A surface that mixes lysines and a glutamate with leucines and aromatic rings poses a chemical problem: a binder has to cover nonpolar groups without stranding charges away from water. This mostly helical site belongs to excinuclease ABC subunit C from the Parcubacteria group, and the binder is an antibody Fv.

Target sequence: MWWGGGIIEIFTYIIQSLNNETFYTGISNSPSKRVTEHNRGKLSYTAVRRPWKLVYKKRHNSYGEVRKHEKLLKKKNKKYKKYLAEKWAASSVG

Starting design: VH: EVQLQESGPGLAKPSQTLSLTCSVTGSSVTDDEWNWIRKFPGNKLEYMGYIDIFGDTHYNPSLKSQISITRDTSKNHYYLQLNSVTTEDTATYYCARSIPPEDIMDVWGTGTTVTVSS VL: DIVLTQSPASLPVSLGQRATISCRASKSLDMSSIKRLHWYQQKPGQPPKPLIYLASKLQSGVPARFSGSGSGTDFTLNIHPVEEEDAATYYCQHSFTYIYTFGGGTKLEIK

This is the structural model for those sequences.
Amino acid sequence: MWWGGGIIEIFTYIIQSLNNETFYTGISNSPSKRVTEHNRGKLSYTAVRRPWKLVYKKRHNSYGEVRKHEKLLKKKNKKYKKYLAEKWAASSVG
Amino acid sequence: EVQLQESGPGLAKPSQTLSLTCSVTGSSVTDDEWNWIRKFPGNKLEYMGYIDIFGDTHYNPSLKSQISITRDTSKNHYYLQLNSVTTEDTATYYCARSIPPEDIMDVWGTGTTVTVSS
Amino acid sequence: DIVLTQSPASLPVSLGQRATISCRASKSLDMSSIKRLHWYQQKPGQPPKPLIYLASKLQSGVPARFSGSGSGTDFTLNIHPVEEEDAATYYCQHSFTYIYTFGGGTKLEIK
């Protein structure tokens, strides 16, 4: 993974299917661009559940932190991800 | 069962940093959400802030230049630090747990009273 | 910040009657069907005790004479019939955003 200038800006993100309310968790340096890629059908798993919207992101300064956070988020159930998405939307300024 | 207990100095002088500890048993401070609340003379409650399972903190904006909430996973404690206190920070301080997605504060400590006086 | 305004500040009530406590939020607390408004009871010398969560759900061990209702900006705690042990201060609290707030409290007194 290449990071210019030693400054790392990478996010964990969660997207929610507008079709069946399923959640997907990932890592990206640009979650909004990545959501566009999911909606274009780039990954087979997310393609079948299109369209998606971004419902959560958190910035990290290291690859180790972002991997650890993604791992934790992927273990959380649907109820928890819905809670996180609702708090994010209501608070929106982050 | 889950139990929380606050400890602190009882008395502080204006301009000092107030440091409080919440000791947690029956659950890990790496799980759930860990809150600080205070009650002023006159029975007004003020929510101060919390630390979540990710270690992220969320503070009352009126306190954001003064407050710090941290945790120590090896001791299973979490802490409140309040800088530059005044007599208006005299209160009973509570720690409390909340569990998403319900997030009501379901377990509270017994409280510790801090008087800020010159 | 979401301000919670409780009324009345003091509520004298006779045993066996209904006590009704109002909590009004400065902003709607509805995200979807979930109303992140909670009620606590606090007696002198004790920490607050949870009563009602998510506007209307009864906390475990709380008597059925307590009930909560409401949506949007208007929420109500009801106690019926009022018993001597209910003399306490009652607080509403929201967890709608990351910045939680409490209402100013309602002191219930038995006449």
């Amino acid at each position: 993974m290449w990071w210019g200038g030693g400054i790392i800006e990478i996010f964990t993100y969660i997207i929610q299917s507008l079709n069946n309310e399923t959640f997907y968790t990932g890592i990206s340096n640009s979650p909004s661009k990545r959501v566009t890629e999911h909606n274009r059908g780039k990954l087979s798993y997310t393609a079948v559940r299109r369209p998606w919207k971004l419902v959560y992101k958190k910035r990290h300064n290291s690859y180790g932190e972002v991997r650890k956070h993604e791992k934790l988020l992927k273990k959380k159930n649907k109820k928890y991800k819905k809670y996180l998405a609702e708090k994010w939307a209501a608070s929106s300024v982050g | 069962e889950v139990q929380l207990q606050e400890s602190g100095p009882g008395l502080a002088k204006p301009s000092q940093t107030l440091s409080l500890t919440c000791s947690v048993t029956g659950s890990s401070v790496t799980d759930d959400e860990w809150n600080w609340i205070r009650k002023f003379p006159g029975n007004k409650l003020e929510y101060m802030g919390y630390i979540d399972i990710f270690g992220d903190t969320h503070y009352n904006p009126s306190l954001k230049s003064q407050i710090s909430i941290t945790r120590d996973t090896s001791k299973n404690h979490y802490y409140l630090q309040l800088n530059s206190v005044t007599t208006e920070d005299t209160a009973t301080y509570y720690c409390a747990r909340s569990i998403p997605p319900e997030d009501i504060m379901d377990v509270w400590g017994t409280g510790t009273t801090v008087t800020v006086s010159s | 910040d979401i301000v919670l305004t409780q009324s009345p500040a003091s509520l004298p009530v006779s045993l066996g009657q209904r006590a009704t406590i109002s909590c009004r939020a400065s902003k709607s607390l509805d995200m979807s069907s979930i109303k992140r408004l909670h009620w606590y009871q606090q007696k002198p010398g004790q920490p607050p005790k949870p009563l009602i969560y998510l506007a209307s759900k009864l906390q475990s061990g709380v008597p059925a004479r307590f009930s909560g209702s409401g949506s949007g900006t208007d929420f109500t705690l009801n106690i019926h019939p009022v018993e001597e042990e209910d003399a306490a201060t009652y607080y509403c609290q929201h967890s709608f955003t990351y910045i939680y707030t409490f209402g100013g409290g309602t002191k219930l007194e038995i006449k």

Every structure and binding outcome here is computed, not measured. Numbering runs sequentially along each chain, and binder residues are marked heavy or light. Each variant is made from the template, the best design so far, which changes only when a variant beats it.

Light Thr97 rests against target Ala90. Light Thr97→Ser: keep or toss?

Result: Toss; predicted binding worsens. The variant has no reliable pose, so the lost methyl group is only a possible cause.

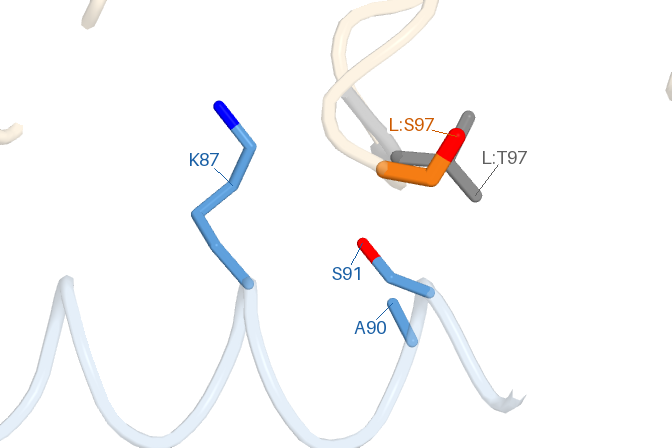
Light Thr97→Ser, with the old side chain gray, the new one orange, and target Lys87, Ala90 and Ser91 blue. Each close-up shows one of several predicted models, with close polar atoms joined by dashes; the text follows the consensus of the predictions, so the two can differ.

Light Ser95 grazes target Lys87. What would you expect from light Ser95→Gln?

Result: Expect much weaker binding. The longer side chain may not fit, but the modelled placement is too uncertain to tell.

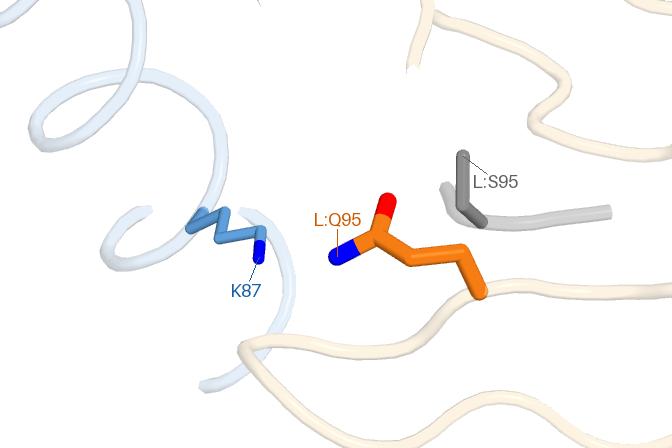
Light Ser95→Gln beside target Lys87.

Light Ile34 just brushes target Glu86. Would light Ile34→Thr hurt the binder's grip?

Result: No, predicted binding holds about steady. Threonine makes no lasting contact. The salt bridge from light Arg36 to target Glu86 disappears, while heavy Asp103 replaces heavy Glu33 in hydrogen bonding to target Tyr83. The template stays.

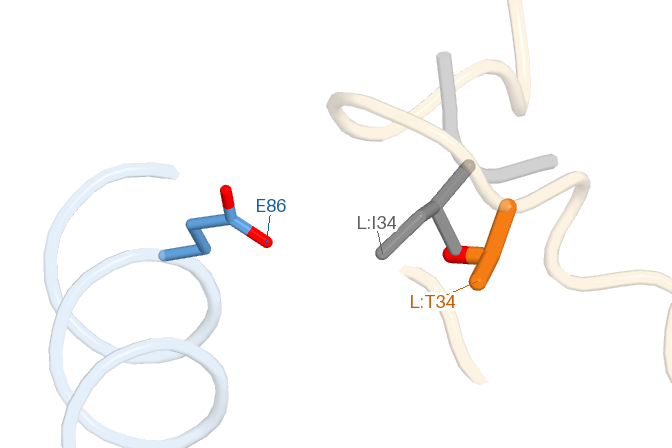
Light Ile34→Thr beside target Glu86.

Heavy Asp56 forms a salt bridge with target Lys58, light Ser32 grazes target Glu86, and light Thr97 meets target Ala90. Heavy Asp56→Phe with light Ser32→Gly and light Thr97→Ser: keep or toss?

Result: Keep; predicted binding improves, and all three mutations enter the template. The phenylalanine lies against target Lys58, His60 and His69, the glycine has no steady contact, and the serine skims target Lys87, Ala90 and Ser91. Broader ring packing may outweigh the lost salt bridge, but no single mutation can take the credit, and the serine was unfavorable alone.

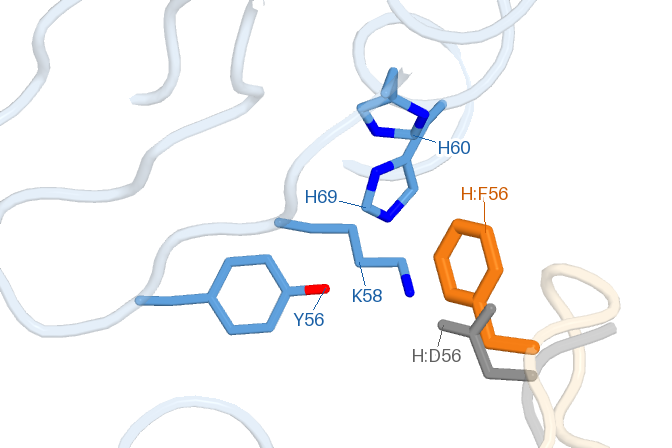
Heavy Asp56→Phe with target Tyr56, Lys58, His60 and His69.

Light Ser97 now lightly touches target Lys87, Ala90 and Ser91. What would you expect from light Ser97→Phe?

Result: Expect weaker binding, likely. Phenylalanine packs against target Ala90 and Ser91, and its backbone hydrogen bonds to target Lys87. These contacts do not explain the decline.

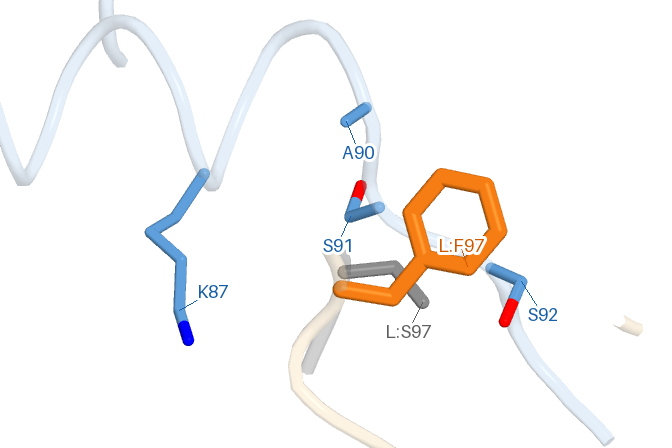
Light Ser97→Phe with target Lys87, Ala90, Ser91 and Ser92.

Heavy Pro101, in the third heavy-chain binding loop, sits against target Lys79 and Tyr83. Would heavy Pro101→Trp hurt the grip?

Result: No, it improves predicted binding and joins the template. Tryptophan keeps both partners and also reaches target Lys82 and Glu86. Its broad ring probably suits the nonpolar stems of these charged side chains.

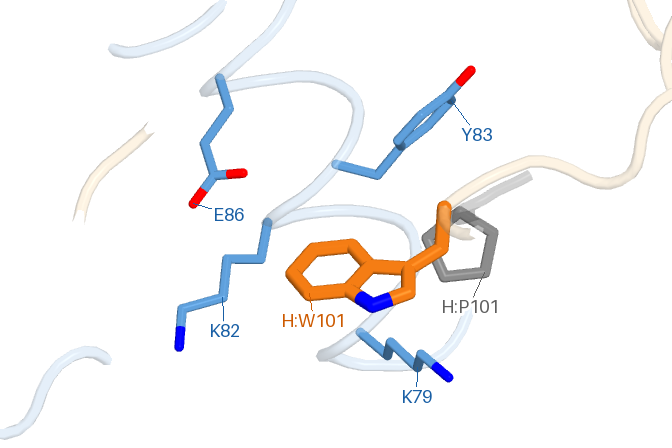
Heavy Pro101→Trp with target Lys79, Lys82, Tyr83 and Glu86.

Light Phe96 covers target Ala90. Light Phe96→Gly: keep or toss?

Result: Toss; computed binding worsens. Glycine hardly reaches target Ala90, and the backbones of light Ser95 and Ser97 lose hydrogen bonds to target Lys87, although light Tyr98 gains one to target Ser91. Glycine may loosen the loop as well as remove packing.

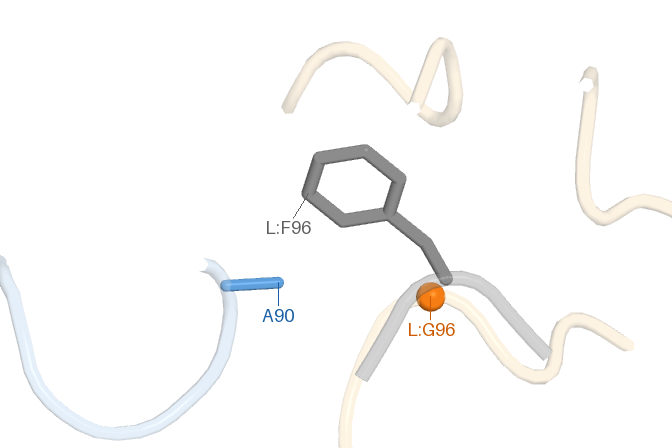
Light Phe96→Gly beside target Ala90.

Light Arg36 leans on target Tyr83 and forms a salt bridge with target Glu86. What would you expect from light Arg36→Ile?

Result: Expect far weaker binding. No dependable pose emerges. Isoleucine lacks arginine's charge and reach, and since an earlier variant lost the salt bridge at little cost, more than charge is probably involved.

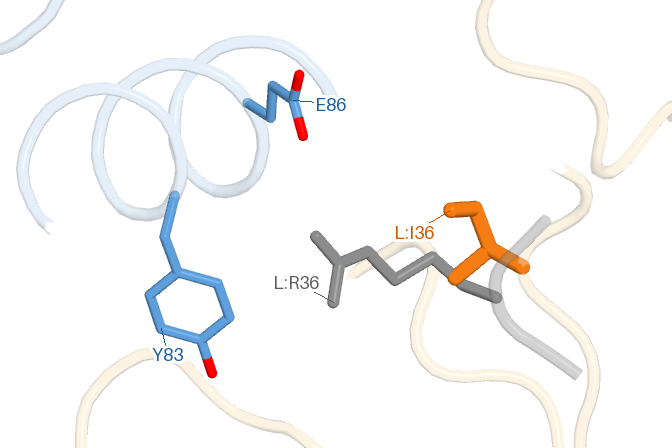
Light Arg36→Ile, overlaid on the template's pose, with target Tyr83 and Glu86.

Heavy Ile53, in the second heavy-chain loop, contacts target Lys76 and Tyr80. Would heavy Ile53→Tyr hurt the grip?

Result: No, modelled binding strengthens, and this variant becomes the template. Tyrosine lies against target Leu72 and Lys76 and hydrogen bonds to that leucine's backbone, while heavy Phe54 gains contact with target Leu84. A ring with a polar tip plausibly helps by combining packing with anchoring.

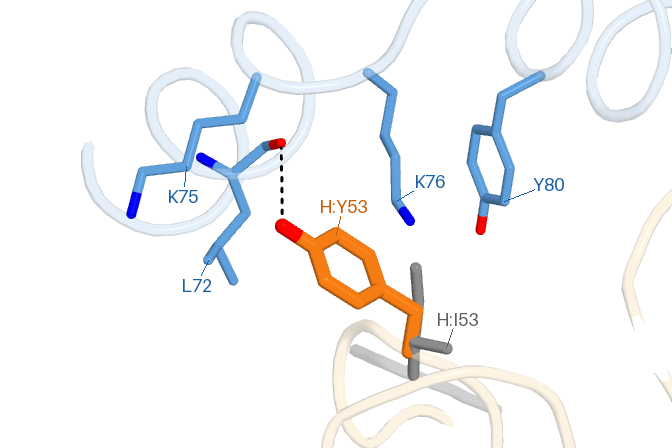
Heavy Ile53→Tyr with target Leu72, Lys75, Lys76 and Tyr80.

Light Ile34 brushes target Glu86, light Phe96 covers target Ala90, and light Tyr100 hydrogen bonds to target Lys87. Light Ile34→Val, Phe96→Ile and Tyr100→Gly together: keep or toss?

Result: Toss; predicted binding falls sharply. Valine and glycine make no steady contact, and isoleucine only skims target Lys87 and Ala90. Removing two rings may leave the third light-chain loop poorly supported, though the individual effects cannot be separated.

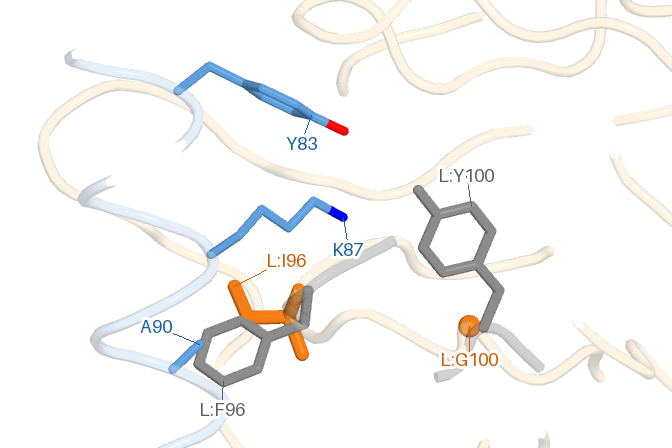
Light Phe96→Ile and Tyr100→Gly with target Tyr83, Lys87 and Ala90.

Heavy Phe54 nestles among target His69, Leu72, Leu73, Tyr80 and Leu84; heavy Phe56 meets target Lys58 and His69; light Phe96 covers target Ala90. What would you expect from heavy Phe54→Ala, heavy Phe56→Asn and light Phe96→Tyr combined?

Result: Expect much weaker binding. The variant cannot be placed with confidence. Losing both heavy-chain rings is a plausible cause, but the light mutation may contribute.

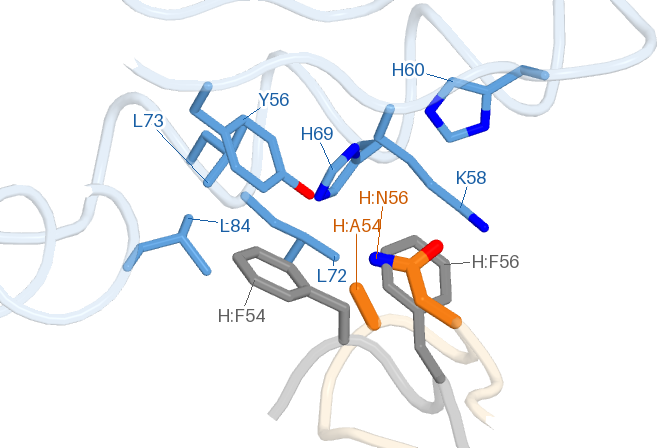
Heavy Phe54→Ala and Phe56→Asn with target residues including Lys58, His69, Leu72, Leu73 and Leu84.

Light Tyr98 lies along target Lys87 and Ser91. Would light Tyr98→Pro hurt the grip?

Result: Yes, predicted binding weakens greatly. Proline retains only the target Ser91 contact, and heavy Trp101 loses its packing against target Lys82 and Glu86. The missing aromatic ring and constrained backbone may shift how the binder sits.

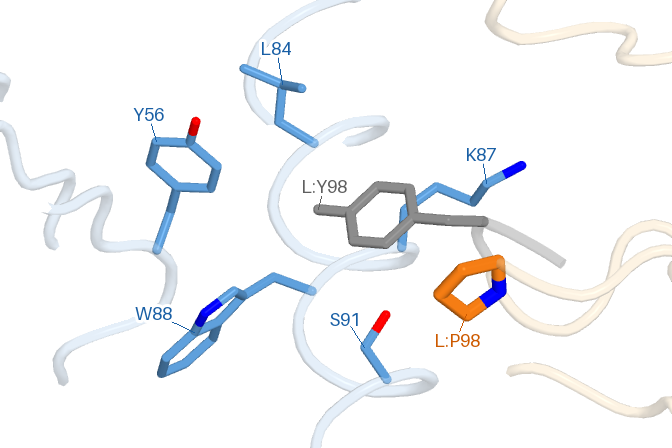
Light Tyr98→Pro with target Tyr56, Leu84, Lys87, Trp88 and Ser91.

Light Ile34 still only grazes target Glu86. Light Ile34→Thr on the current template: keep or toss?

Result: Either; computed binding is essentially unaffected, and the template retains isoleucine. Threonine again finds no steady partner, suggesting that this position contributes little directly.

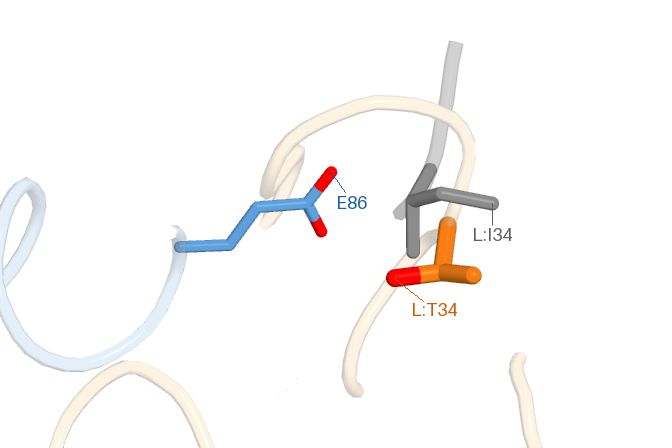
Light Ile34→Thr near target Glu86.

Heavy Asp103 packs against and hydrogen bonds to target Tyr83, and pairs with the charge of target Lys87. What would you expect from heavy Asp103→Leu?

Result: Expect weaker binding. Leucine preserves the packing but neither polar interaction, and heavy Glu102 loses its salt bridge to target Lys79. A new hydrogen bond from heavy Tyr50 to target Lys87 apparently cannot replace the carboxylate.

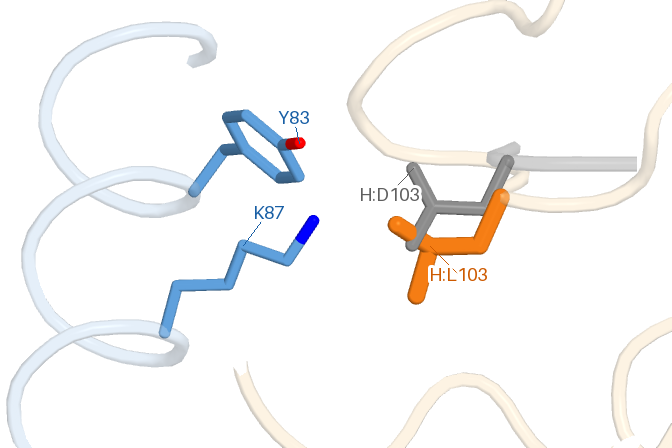
Heavy Asp103→Leu with target Tyr83 and Lys87.

Light Tyr100 hydrogen bonds to target Lys87. Would light Tyr100→Arg hurt the grip?

Result: No, binding is predicted to stay about level, and the template is unchanged. Arginine hydrogen bonds to target Tyr83, but both it and light Arg36 sit near the positive target Lys87. The new bond may offset the lost one and the repulsion.

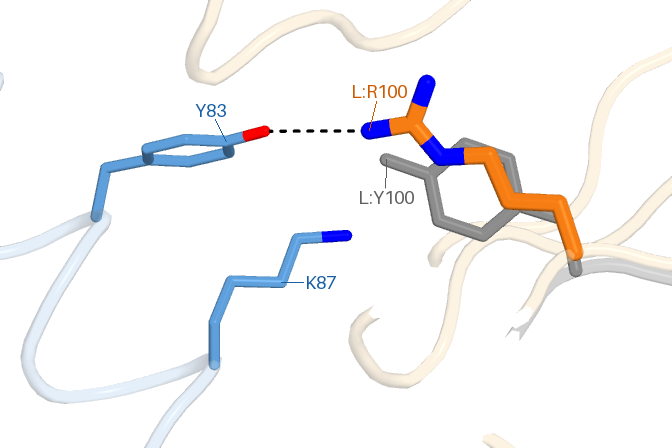
Light Tyr100→Arg with target Tyr83 and Lys87.

Heavy Phe54 contacts target His69, Leu72, Leu73, Tyr80 and Leu84. Heavy Phe54→Ala alone: keep or toss?

Result: Toss; modelled binding worsens. Alanine only brushes target His69 and Leu72, probably leaving the nonpolar patch underfilled. Heavy Tyr53 and Phe56 pick up contacts that may soften the loss.

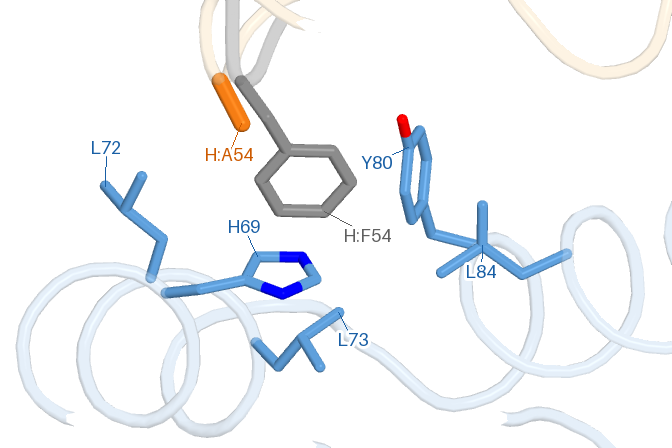
Heavy Phe54→Ala with target His69, Leu72, Leu73, Tyr80 and Leu84.

The template's heavy Phe54 occupies that same leucine-rich patch. What would you expect from heavy Phe54→Leu?

Result: Expect far weaker binding. Nonpolar character alone seems insufficient, and the flat ring may matter. Without a trustworthy pose, contacts cannot explain why leucine fares worse than the smaller alanine.

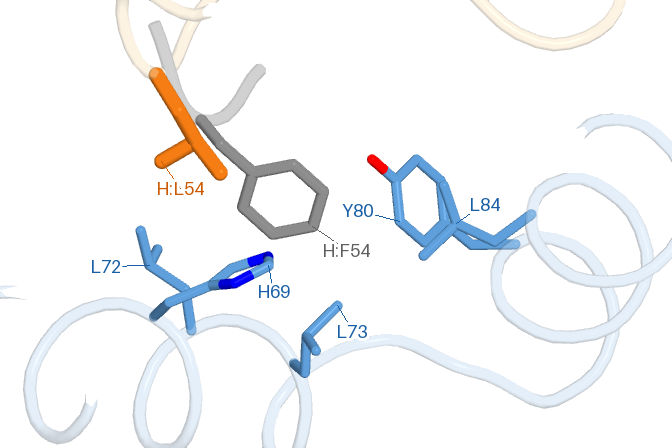
Heavy Phe54→Leu with target His69, Leu72, Leu73, Tyr80 and Leu84.

The best design overall carries heavy Ile53→Tyr, Asp56→Phe and Pro101→Trp, with light Ser32→Gly and Thr97→Ser. It is predicted to bind far better than the starting design, and its interface is modelled with confidence.

Final design: VH: EVQLQESGPGLAKPSQTLSLTCSVTGSSVTDDEWNWIRKFPGNKLEYMGYIDYFGFTHYNPSLKSQISITRDTSKNHYYLQLNSVTTEDTATYYCARSIPWEDIMDVWGTGTTVTVSS VL: DIVLTQSPASLPVSLGQRATISCRASKSLDMGSIKRLHWYQQKPGQPPKPLIYLASKLQSGVPARFSGSGSGTDFTLNIHPVEEEDAATYYCQHSFSYIYTFGGGTKLEIK

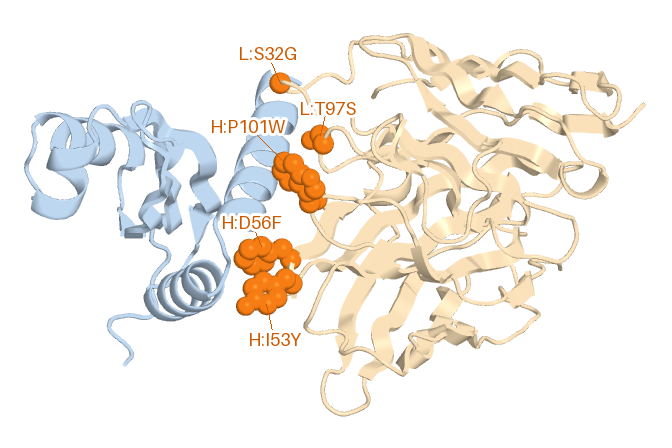
The final complex, with the target pale blue, the binder pale orange, and side chains that differ from the start as orange spheres.

For this target, the predictions favor heavy-chain aromatic rings laid over leucines and lysine stems. Heavy Phe54 fills the patch around target Leu72, Leu73 and Leu84, heavy Tyr53 adds a hydrogen bond to the target backbone, and heavy Trp101 spans the target helix from Lys79 to Glu86. Heavy Phe56 fits this pattern, although its benefit is never isolated.

Around target Tyr83, Glu86 and Lys87, the predictions favor complementary charges: an acid at heavy 103 and a long basic side chain at light 36. Near target Lys87, Ala90 and Ser91, they favor rings at light 96 and 98, with small residues at light 95 and 97. Threonine is tolerated at light 34, as is arginine at light 100. They argue against replacing heavy Asp103 or light Arg36 with aliphatic residues, adding bulk at light 95 or 97, and giving up the rings at heavy 54, light 96 or light 98.